# Redesigning an antibody Fv against Spherulin-3A

Our target is Spherulin-3A from Physarum polycephalum: MSVCKGVSGNPAKGEVFLYKHVNFQGDSWKVTGNVYDFRSVSGLNDVVSSVKVGPNTKAFIFKDDRFNGNFIRLEESSQVTDLTTRNLNDAISSIIVATFESA

Our starting Fv, with VH and VL each numbered sequentially, is: VH: EVQLVQSGAEVKKPGASVKVSCKASGYTFTNYYIHWVRQAPGQGLEWIGGILPSSGNAKYRQKFQGRVTMTADTSTSTVYMELSSLRSEDTAVYYCARDGDDYNVIGGGTAFAVWGQGTLVTVSS VL: DVQVTQSPSSLSASVGDRVTITCRSSQSPNPLDSLVETSWYLHKPGKAPQLLIYENDERASGVPDRFSGSGSGTDFTLTISSLQPEDFATYYCMQKYFLPDTFGQGTKVEIK

The predicted pose of the binder on its target:
């Protein structure tokens, strides 16, 4: 429910797009809620290399499951073109997705 | 070298508006949030809001909601902050600051490493 | 709005002293408080603030190793292990969580 395979365009409010390859290439997933463990989603665990975050949306992506380990804070409308620069390429195992109101 | 250069000091009357500019250089302007922070005489630092130039999306501290507008001009690599309905308590030094330092993260949020020189806005009757 | 409180608000110290400043959020307990990230800034009159510590405990480029940060959740600490003449200033923490980015009220470190 909180994860659907396949995306197009840019994420809307409450959406985070995850991509298998750097620069938003390859297999992709739309995430609309918290995911405690990427192993619960077919094909997602340890494969993500780039990320886009929707407007009015903040995300925290974690190395370990259950929101543990090193993480990156992603502000609204942010993008990560290459997770290897954060030592998180192919290592992401959980995500928090939160929405907020803006001006 | 990453730099933020702000417009000069302003003197305004109560009820007027002020528009302060912050010109960025030395980096990819559209990829980093620019925040505005002020310091009134004898007071601490106060976050006003921030804008991501690539999206044009701005967020404001609730105290300023309705009185502040932040915009970005990508053709000049310049962010503007406009504060309206000025009061004497708006007298302060206004700083712009760039958030983040990771070239592969557009709109990342870490800390304010690069600051403008500050712009004194004086509101007096 | 969340308030961030520094302690102490001011202190007097001598060159060579160890100085500790704390930074605490007033927000209600939250399961995600472990995601609060704190940065620390030095501010002198007439100059722009200077980043010292980011991501709780990482020193910014060019910052001497006498400055260190620690803490988690809603409680964070800046330590200056041996105060130098150039360290007399006002120190601010800033906390990032969801919103807003919030500065503490400041800690003025004065010469004794």
């Amino acid at each position: 429910m909180s994860v659907c395979k396949g995306v197009s365009g840019n994420p809307a409010k409450g959406e985070v797009f995850l991509y298998k390859h750097v620069n938003f290439q390859g297999d992709s997933w739309k995430v609309t809620g918290n995911v405690y463990d990427f192993r619960s989603v077919s094909g997602l665990n340890d494969v993500v290399s780039s990320v886009k975050v929707g407007p009015n949306t903040k995300a925290f992506i974690f190395k370990d499951d259950r929101f543990n380990g090193n993480f990156i804070r992603l502000e609204e409308s942010s993008q990560v073109t290459d997770l290897t620069t954060r030592n998180l390429n192919d290592a992401i195992s959980s995500i928090i997705v939160a929405t907020f109101e803006s001006a | 070298e990453v730099q933020l250069v702000q417009s000069g000091a302003e003197v305004k009357k109560p009820g007027a508006s002020v528009k302060v500019s912050c010109k960025a250089s030395g980096y990819t302007f559209t990829n980093y949030y620019i925040h505005w922070v002020r310091q009134a005489p004898g007071q601490g630092l106060e976050w006003i809001g921030g804008i991501l130039p690539s999206s044009g999306n701005a967020k404001y501290r609730q105290k300023f909601q309705g009185r502040v507008t932040m915009t970005a001009d990508t053709s000049t690599s310049t962010v503007y902050m406009e504060l309206s309905s000025l009061r004497s308590e708006d007298t302060a030094v206004y700083y712009c600051a760039r958030d983040g330092d990771d070239y592969n993260v557009i709109g990342g949020g870490t800390a304010f490493a690069v600051w403008g020189q500050g712009t004194l806005v004086t509101v007096s009757s | 709005d969340v308030q961030v409180t520094q302690s102490p608000s001011s202190l007097s110290a001598s060159v060579g002293d160890r100085v500790t400043i704390t930074c605490r959020s007033s927000q209600s307990p939250n399961p995600l408080d472990s995601l609060v990230e704190t940065s620390w800034y030095l501010h002198k009159p007439g100059k722009a603030p200077q980043l010292l510590i980011y991501e709780n405990d990482e020193r910014a480029s060019g910052v001497p190793d006498r400055f260190s940060g620690s803490g988690s959740g809603t409680d964070f600490t800046l330590t200056i292990s041996s105060l130098q003449p150039e360290d007399f200033a006002t120190y601010y923490c800033m906390q990032k969580y969801f919103l807003p980015d919030t500065f503490g009220q400041g800690t003025k470190v004065e010469i004794k």

Every structure and every shift in binding described here comes from computation, and none has been checked by experiment.

## 1. VH alanine 111 to proline

We begin in CDR-H3, where Ala111 makes no steady contact with the target. With proline, predicted affinity falls, so the starting Fv remains our working design. Proline makes no steady contact either, but the salt bridge from VH Asp102 to target Arg86 disappears. Its rigid ring may reshape the loop.

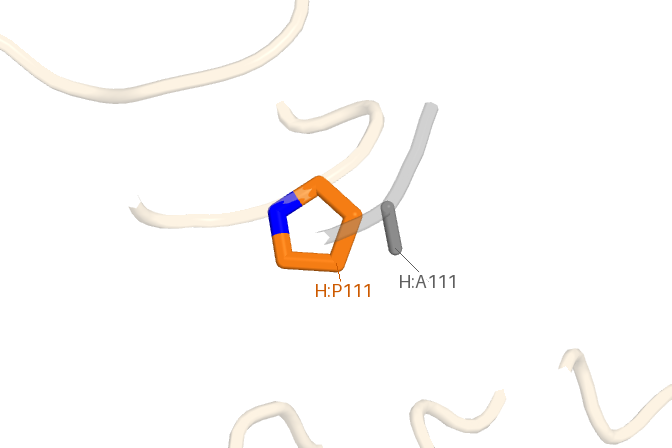
VH alanine 111 to proline, with the old side chain gray and the new one orange; target residues, otherwise blue, are too distant to appear. Throughout, dashed lines are the polar contacts of just the one model drawn; some don't hold up in repeat predictions, and the text doesn't count them.

## 2. VH glycine 107 to serine

Gly107, in the same loop, only grazes target Glu75 and Ser78. Serine is expected to hurt badly, and we keep glycine. No reliable model of the complex emerges, so we have no contacts to read. Perhaps the loop needs glycine's small size or unusual backbone angles.

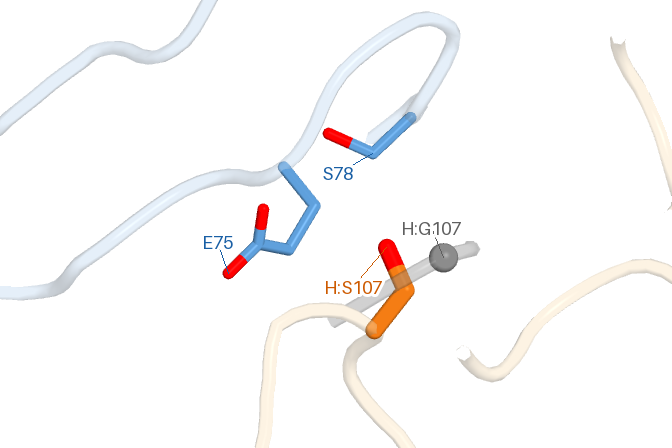
VH glycine 107 to serine, beside target Glu75 and Ser78.

## 3. VH tyrosine 33 to lysine

In CDR-H1, Tyr33 rests against target Glu75 and hydrogen-bonds to the backbone of Glu76. Predicted affinity rises slightly, and lysine enters the working design. It forms a salt bridge with target Glu75, while VH Asn57 loses its hydrogen bond to target Glu76. A positive charge plausibly suits this acidic loop, though the lost contacts may offset much of the benefit.

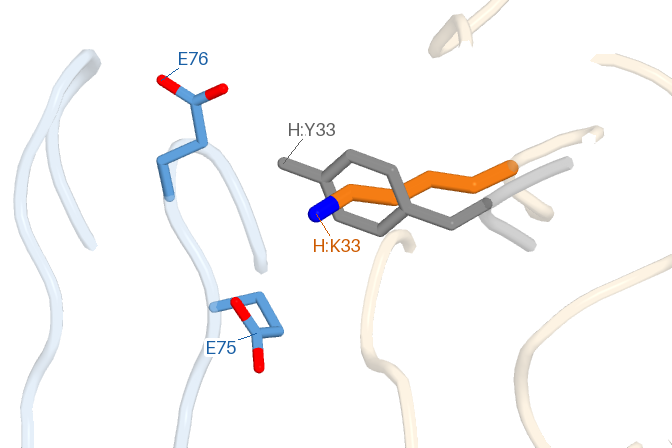
VH tyrosine 33 to lysine, with target Glu75 and Glu76.

## 4. VH valine 105 to isoleucine

Back in CDR-H3, Val105 sits against target Val80. Adding one carbon lowers predicted affinity, so valine stays. Isoleucine merely brushes the target, and neighboring VH Asn104 loses its backbone pairing with target Thr81. The extra bulk probably nudges the loop off the target's strand.

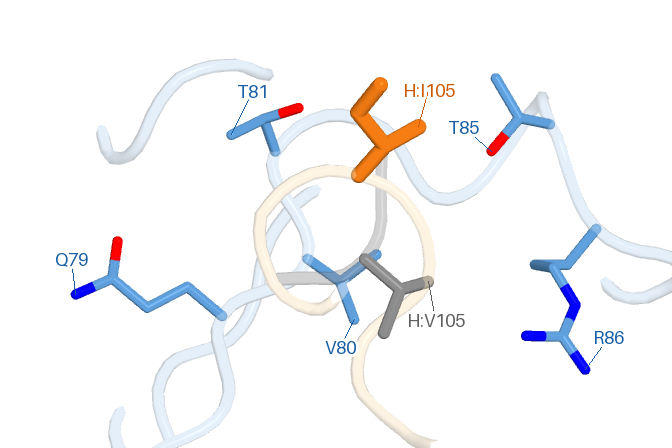
VH valine 105 to isoleucine, near target Gln79, Val80 and Thr81.

## 5. VL tyrosine 97 to histidine

Now consider CDR-L3, where the backbone of Tyr97 hydrogen-bonds to target Lys58. Predicted affinity rises sharply, and we carry histidine forward. Its backbone bonds to target Arg73 instead. VH Lys33 adds a salt bridge to target Glu76, but also comes near the like charge of target Lys58, and VL Glu37 loses its bridge to target Arg73. These mixed changes do not readily explain so large a gain. The smaller ring may let the Fv settle differently.

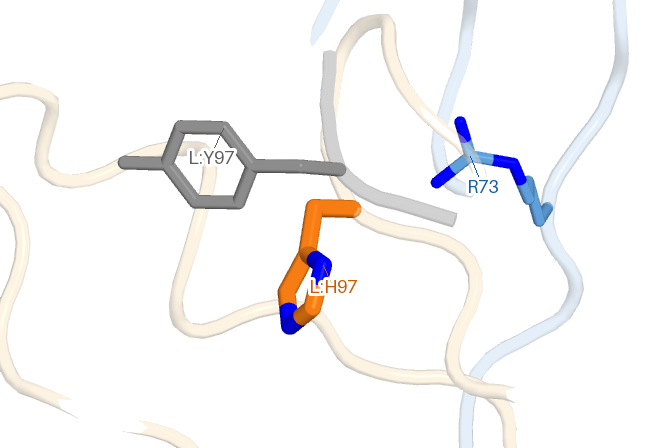
VL tyrosine 97 to histidine, next to target Arg73.

## 6. VL lysine 96 to tryptophan

One position earlier, Lys96 lies against target Arg73. This substitution brings a steep fall in predicted affinity, and we set it aside. Tryptophan keeps that packing and adds a backbone hydrogen bond to the arginine, yet VH Lys33 loses both salt bridges. Accommodating the large ring may disturb the interface farther away.

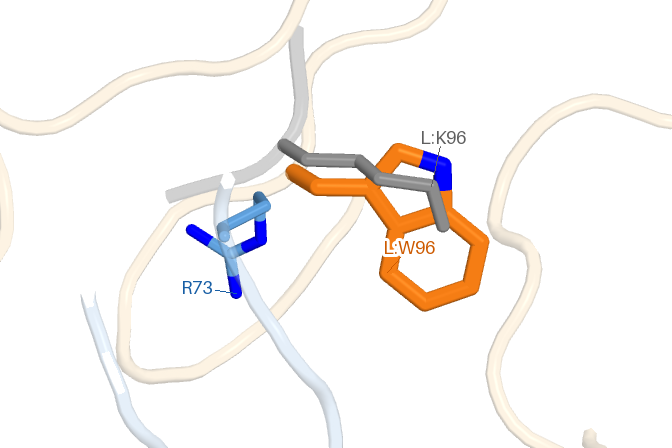
VL lysine 96 to tryptophan, with target Arg73.

## 7. VH lysine 33 to tyrosine

What if we restore the original CDR-H1 residue? Lys33 now bridges target Glu75 and Glu76, close to target Lys58. Predicted affinity holds about level, so lysine remains. Tyrosine packs against and hydrogen-bonds to target Glu76, and VH Leu52 and Asn57 also engage that glutamate. In this setting, packing and hydrogen bonds seem able to replace charge pairing.

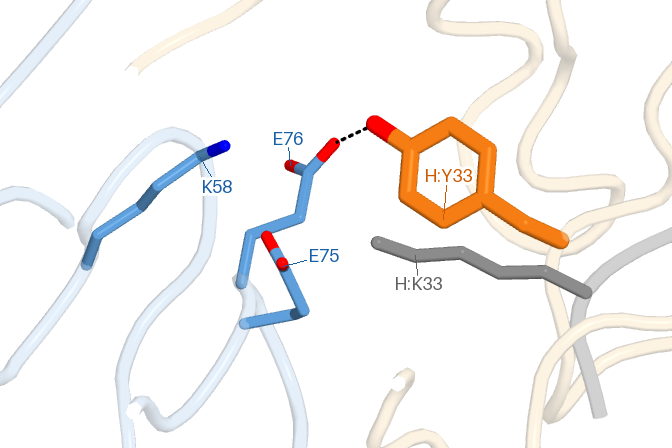
VH lysine 33 to tyrosine, among target Lys58, Glu75 and Glu76.

## 8. VL phenylalanine 98 to tyrosine

Phe98 in CDR-L3 nestles among target Lys58, Phe60, Ala98 and Phe100, with its backbone bonded to target Arg73. The added hydroxyl is expected to make little difference, and we retain phenylalanine. Tyrosine keeps the first three packing partners, hydrogen-bonds to the backbone of target Thr99, and moves its own backbone bond to target Lys58. The shared aromatic ring probably does most of the work.

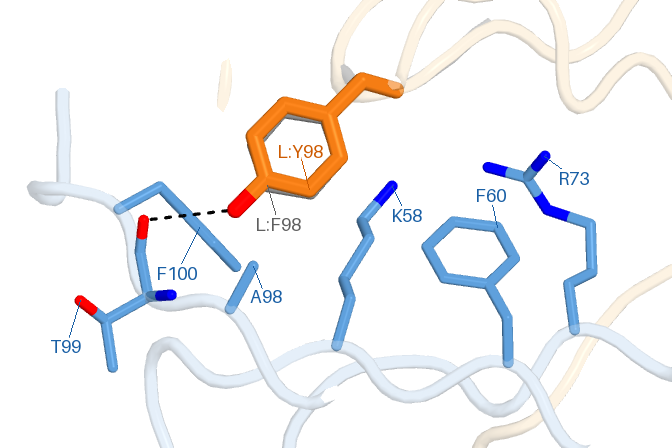
VL phenylalanine 98 to tyrosine, with target Lys58, Phe60, Arg73, Ala98, Thr99 and Phe100.

## 9. VH threonine 110 to aspartate

Thr110 in CDR-H3 has only glancing contact with target Arg86. Predicted affinity scarcely moves, leaving the working design as it is. Aspartate is just as loosely engaged and forms no salt bridge. Opposite charges apparently need better placement than this position offers.

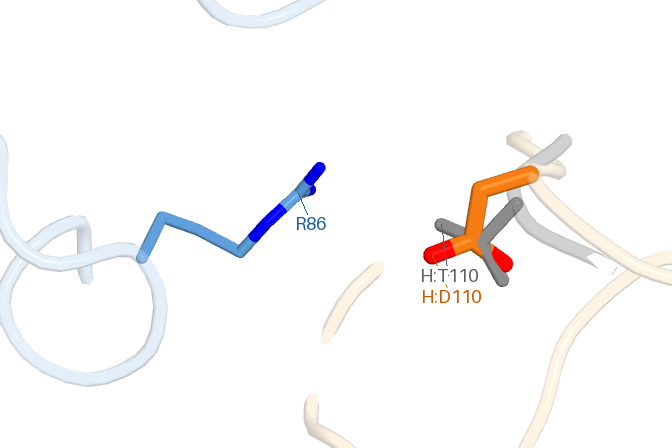
VH threonine 110 to aspartate, near target Arg86.

## 10. VL glutamate 55 to glutamine

From CDR-L2, Glu55 forms a salt bridge with that same target arginine. Removing the charge leaves predicted affinity about the same, and glutamate stays. Glutamine hydrogen-bonds to target Arg86, while VL Tyr54 gains packing and a hydrogen bond there. Together they may compensate for the missing bridge.

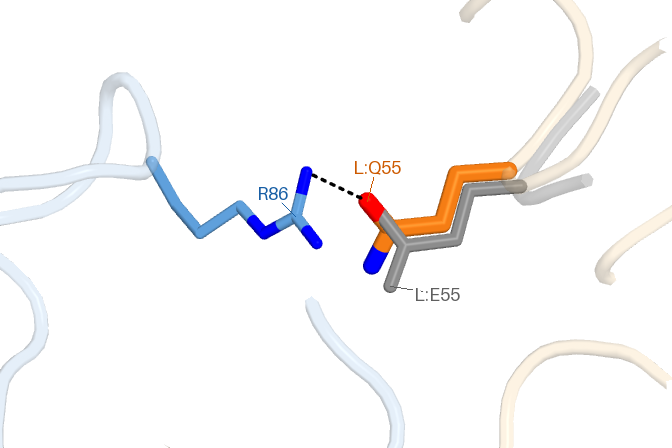
VL glutamate 55 to glutamine, beside target Arg86.

## 11. VL glutamate 37 to glutamine

Next comes the same substitution in CDR-L1, where Glu37 leans on target Arg73. It is expected neither to help nor to hurt, and is not adopted. Glutamine preserves the packing, and the backbone of VL Leu35 gains a hydrogen bond to that arginine. With the original salt bridge already gone, the charge probably contributes little.

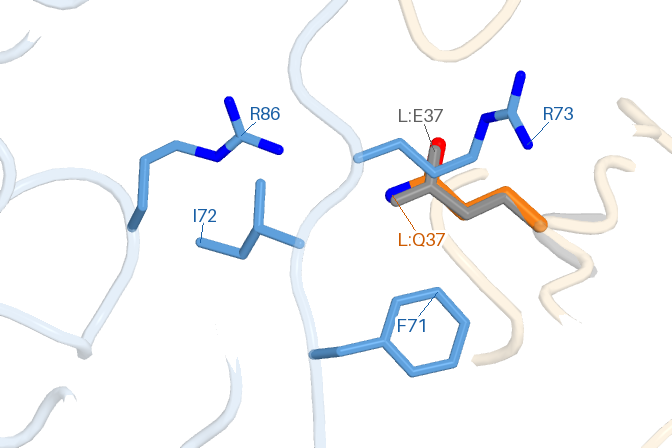
VL glutamate 37 to glutamine, with target Phe71, Ile72, Arg73 and Arg86.

## 12. VL histidine 97 to phenylalanine

We return to His97 in CDR-L3 and its backbone bond to target Arg73. Predicted affinity falls, so histidine keeps its place. Phenylalanine's backbone bonds to both target Lys58 and Arg73, but the Fv shifts and VH Lys33 loses its bridge to target Glu75. Both six-membered rings trail histidine, suggesting that its size or polarity helps position the Fv.

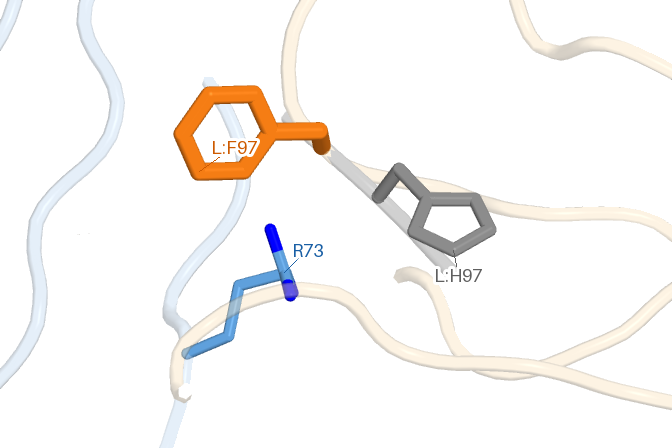
VL histidine 97 to phenylalanine, next to target Arg73.

## 13. VH isoleucine 106 to glycine

Ile106 in CDR-H3 pairs backbone to backbone with target Gln79. Removing its side chain is expected to help slightly, and glycine joins the working design. The pairing survives, and the backbone adds a bond to target Arg86. VH Tyr103 now packs against target Glu75 and Ser78 and also pairs with Gln79. A more flexible loop may fit the strand better, though VH Lys33 loses its bridge to target Glu75, and VH Asn104 its pairing with target Thr81.

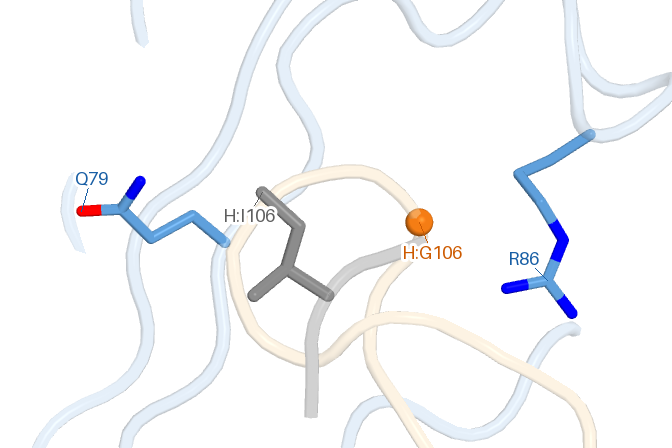
VH isoleucine 106 to glycine, with the old binder overlaid on the new pose near target Gln79 and Arg86.

## 14. VL lysine 96 to histidine

Lys96 in CDR-L3 now only skims target Arg73 and Glu75. This variant shows essentially no change in predicted affinity, so we stay with lysine. Histidine makes a backbone bond to target Arg73, while VH Lys33 loses its bridge to target Glu76. This ring may be easier to accommodate than tryptophan's, although the working design has also changed since that variant.

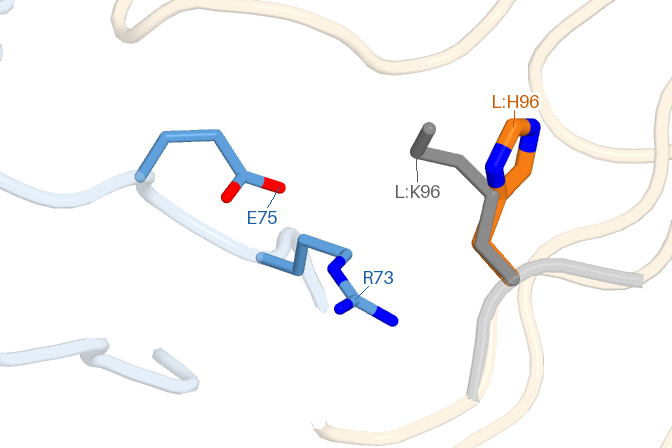
VL lysine 96 to histidine, with target Arg73 and Glu75.

## 15. VH glycine 107 to methionine

By now, Gly107 in CDR-H3 pairs with the backbones of target Glu75 and Gln79 and hydrogen-bonds to Ser78. Methionine is expected to hurt, and glycine remains. The new residue packs against target Val80 and Arg86, but of those three bonds keeps only the one to Gln79. VH Tyr103 also loses its packing on target Glu75 and Ser78. Taken with serine, this suggests that a side chain here disrupts the loop's fit.

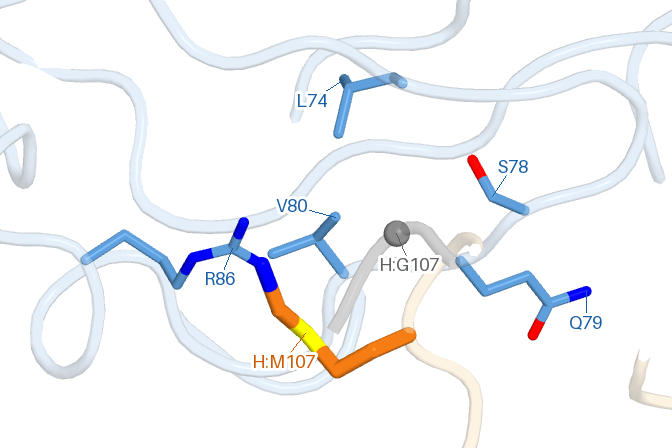
VH glycine 107 to methionine, among target Leu74, Ser78, Gln79, Val80 and Arg86.

## What Spherulin-3A wants from a binder

The best design is variant 13, which combines VH tyrosine 33 to lysine, VL tyrosine 97 to histidine and VH isoleucine 106 to glycine. Its predicted affinity is far above that of the starting Fv, and its interface is modelled with confidence.

Here is its sequence: VH: EVQLVQSGAEVKKPGASVKVSCKASGYTFTNYKIHWVRQAPGQGLEWIGGILPSSGNAKYRQKFQGRVTMTADTSTSTVYMELSSLRSEDTAVYYCARDGDDYNVGGGGTAFAVWGQGTLVTVSS VL: DVQVTQSPSSLSASVGDRVTITCRSSQSPNPLDSLVETSWYLHKPGKAPQLLIYENDERASGVPDRFSGSGSGTDFTLTISSLQPEDFATYYCMQKHFLPDTFGQGTKVEIK

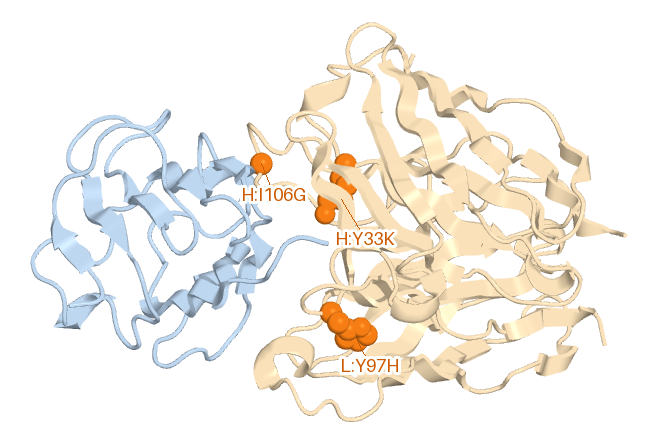
The whole final complex, with the target pale blue, the binder pale orange and side chains that differ from the start as orange spheres.

So what do the predictions favor? First, they favor a CDR-H3 whose backbone, from VH Tyr103 to Gly107, hydrogen-bonds along the target strand around Gln79. Small residues suit this stretch: valine over isoleucine at VH 105, glycine narrowly at 106, and glycine clearly at 107.

Second, the models cover the target's aromatic surface with hydrophobic side chains. VL Leu35 meets target Phe60, Phe62 and Phe71, and VL Leu99 meets target Phe100, though neither leucine is varied here. VL 98 accepts phenylalanine or tyrosine. Beside it, histidine at VL 97 gives the largest predicted gain.

Third, the target's charged residues accept more than one kind of polar partner. Lysine or tyrosine serves at VH 33, facing target Glu75 and Glu76, and glutamate or glutamine at VL 55, facing target Arg86, which also bridges to VH Asp101.

The predictions disfavor proline at VH 111, tryptophan at VL 96, the larger rings at VL 97, and added bulk at VH 105 or 107. A substitution can gain contacts locally and still lower predicted affinity, so we have to judge it across the whole interface.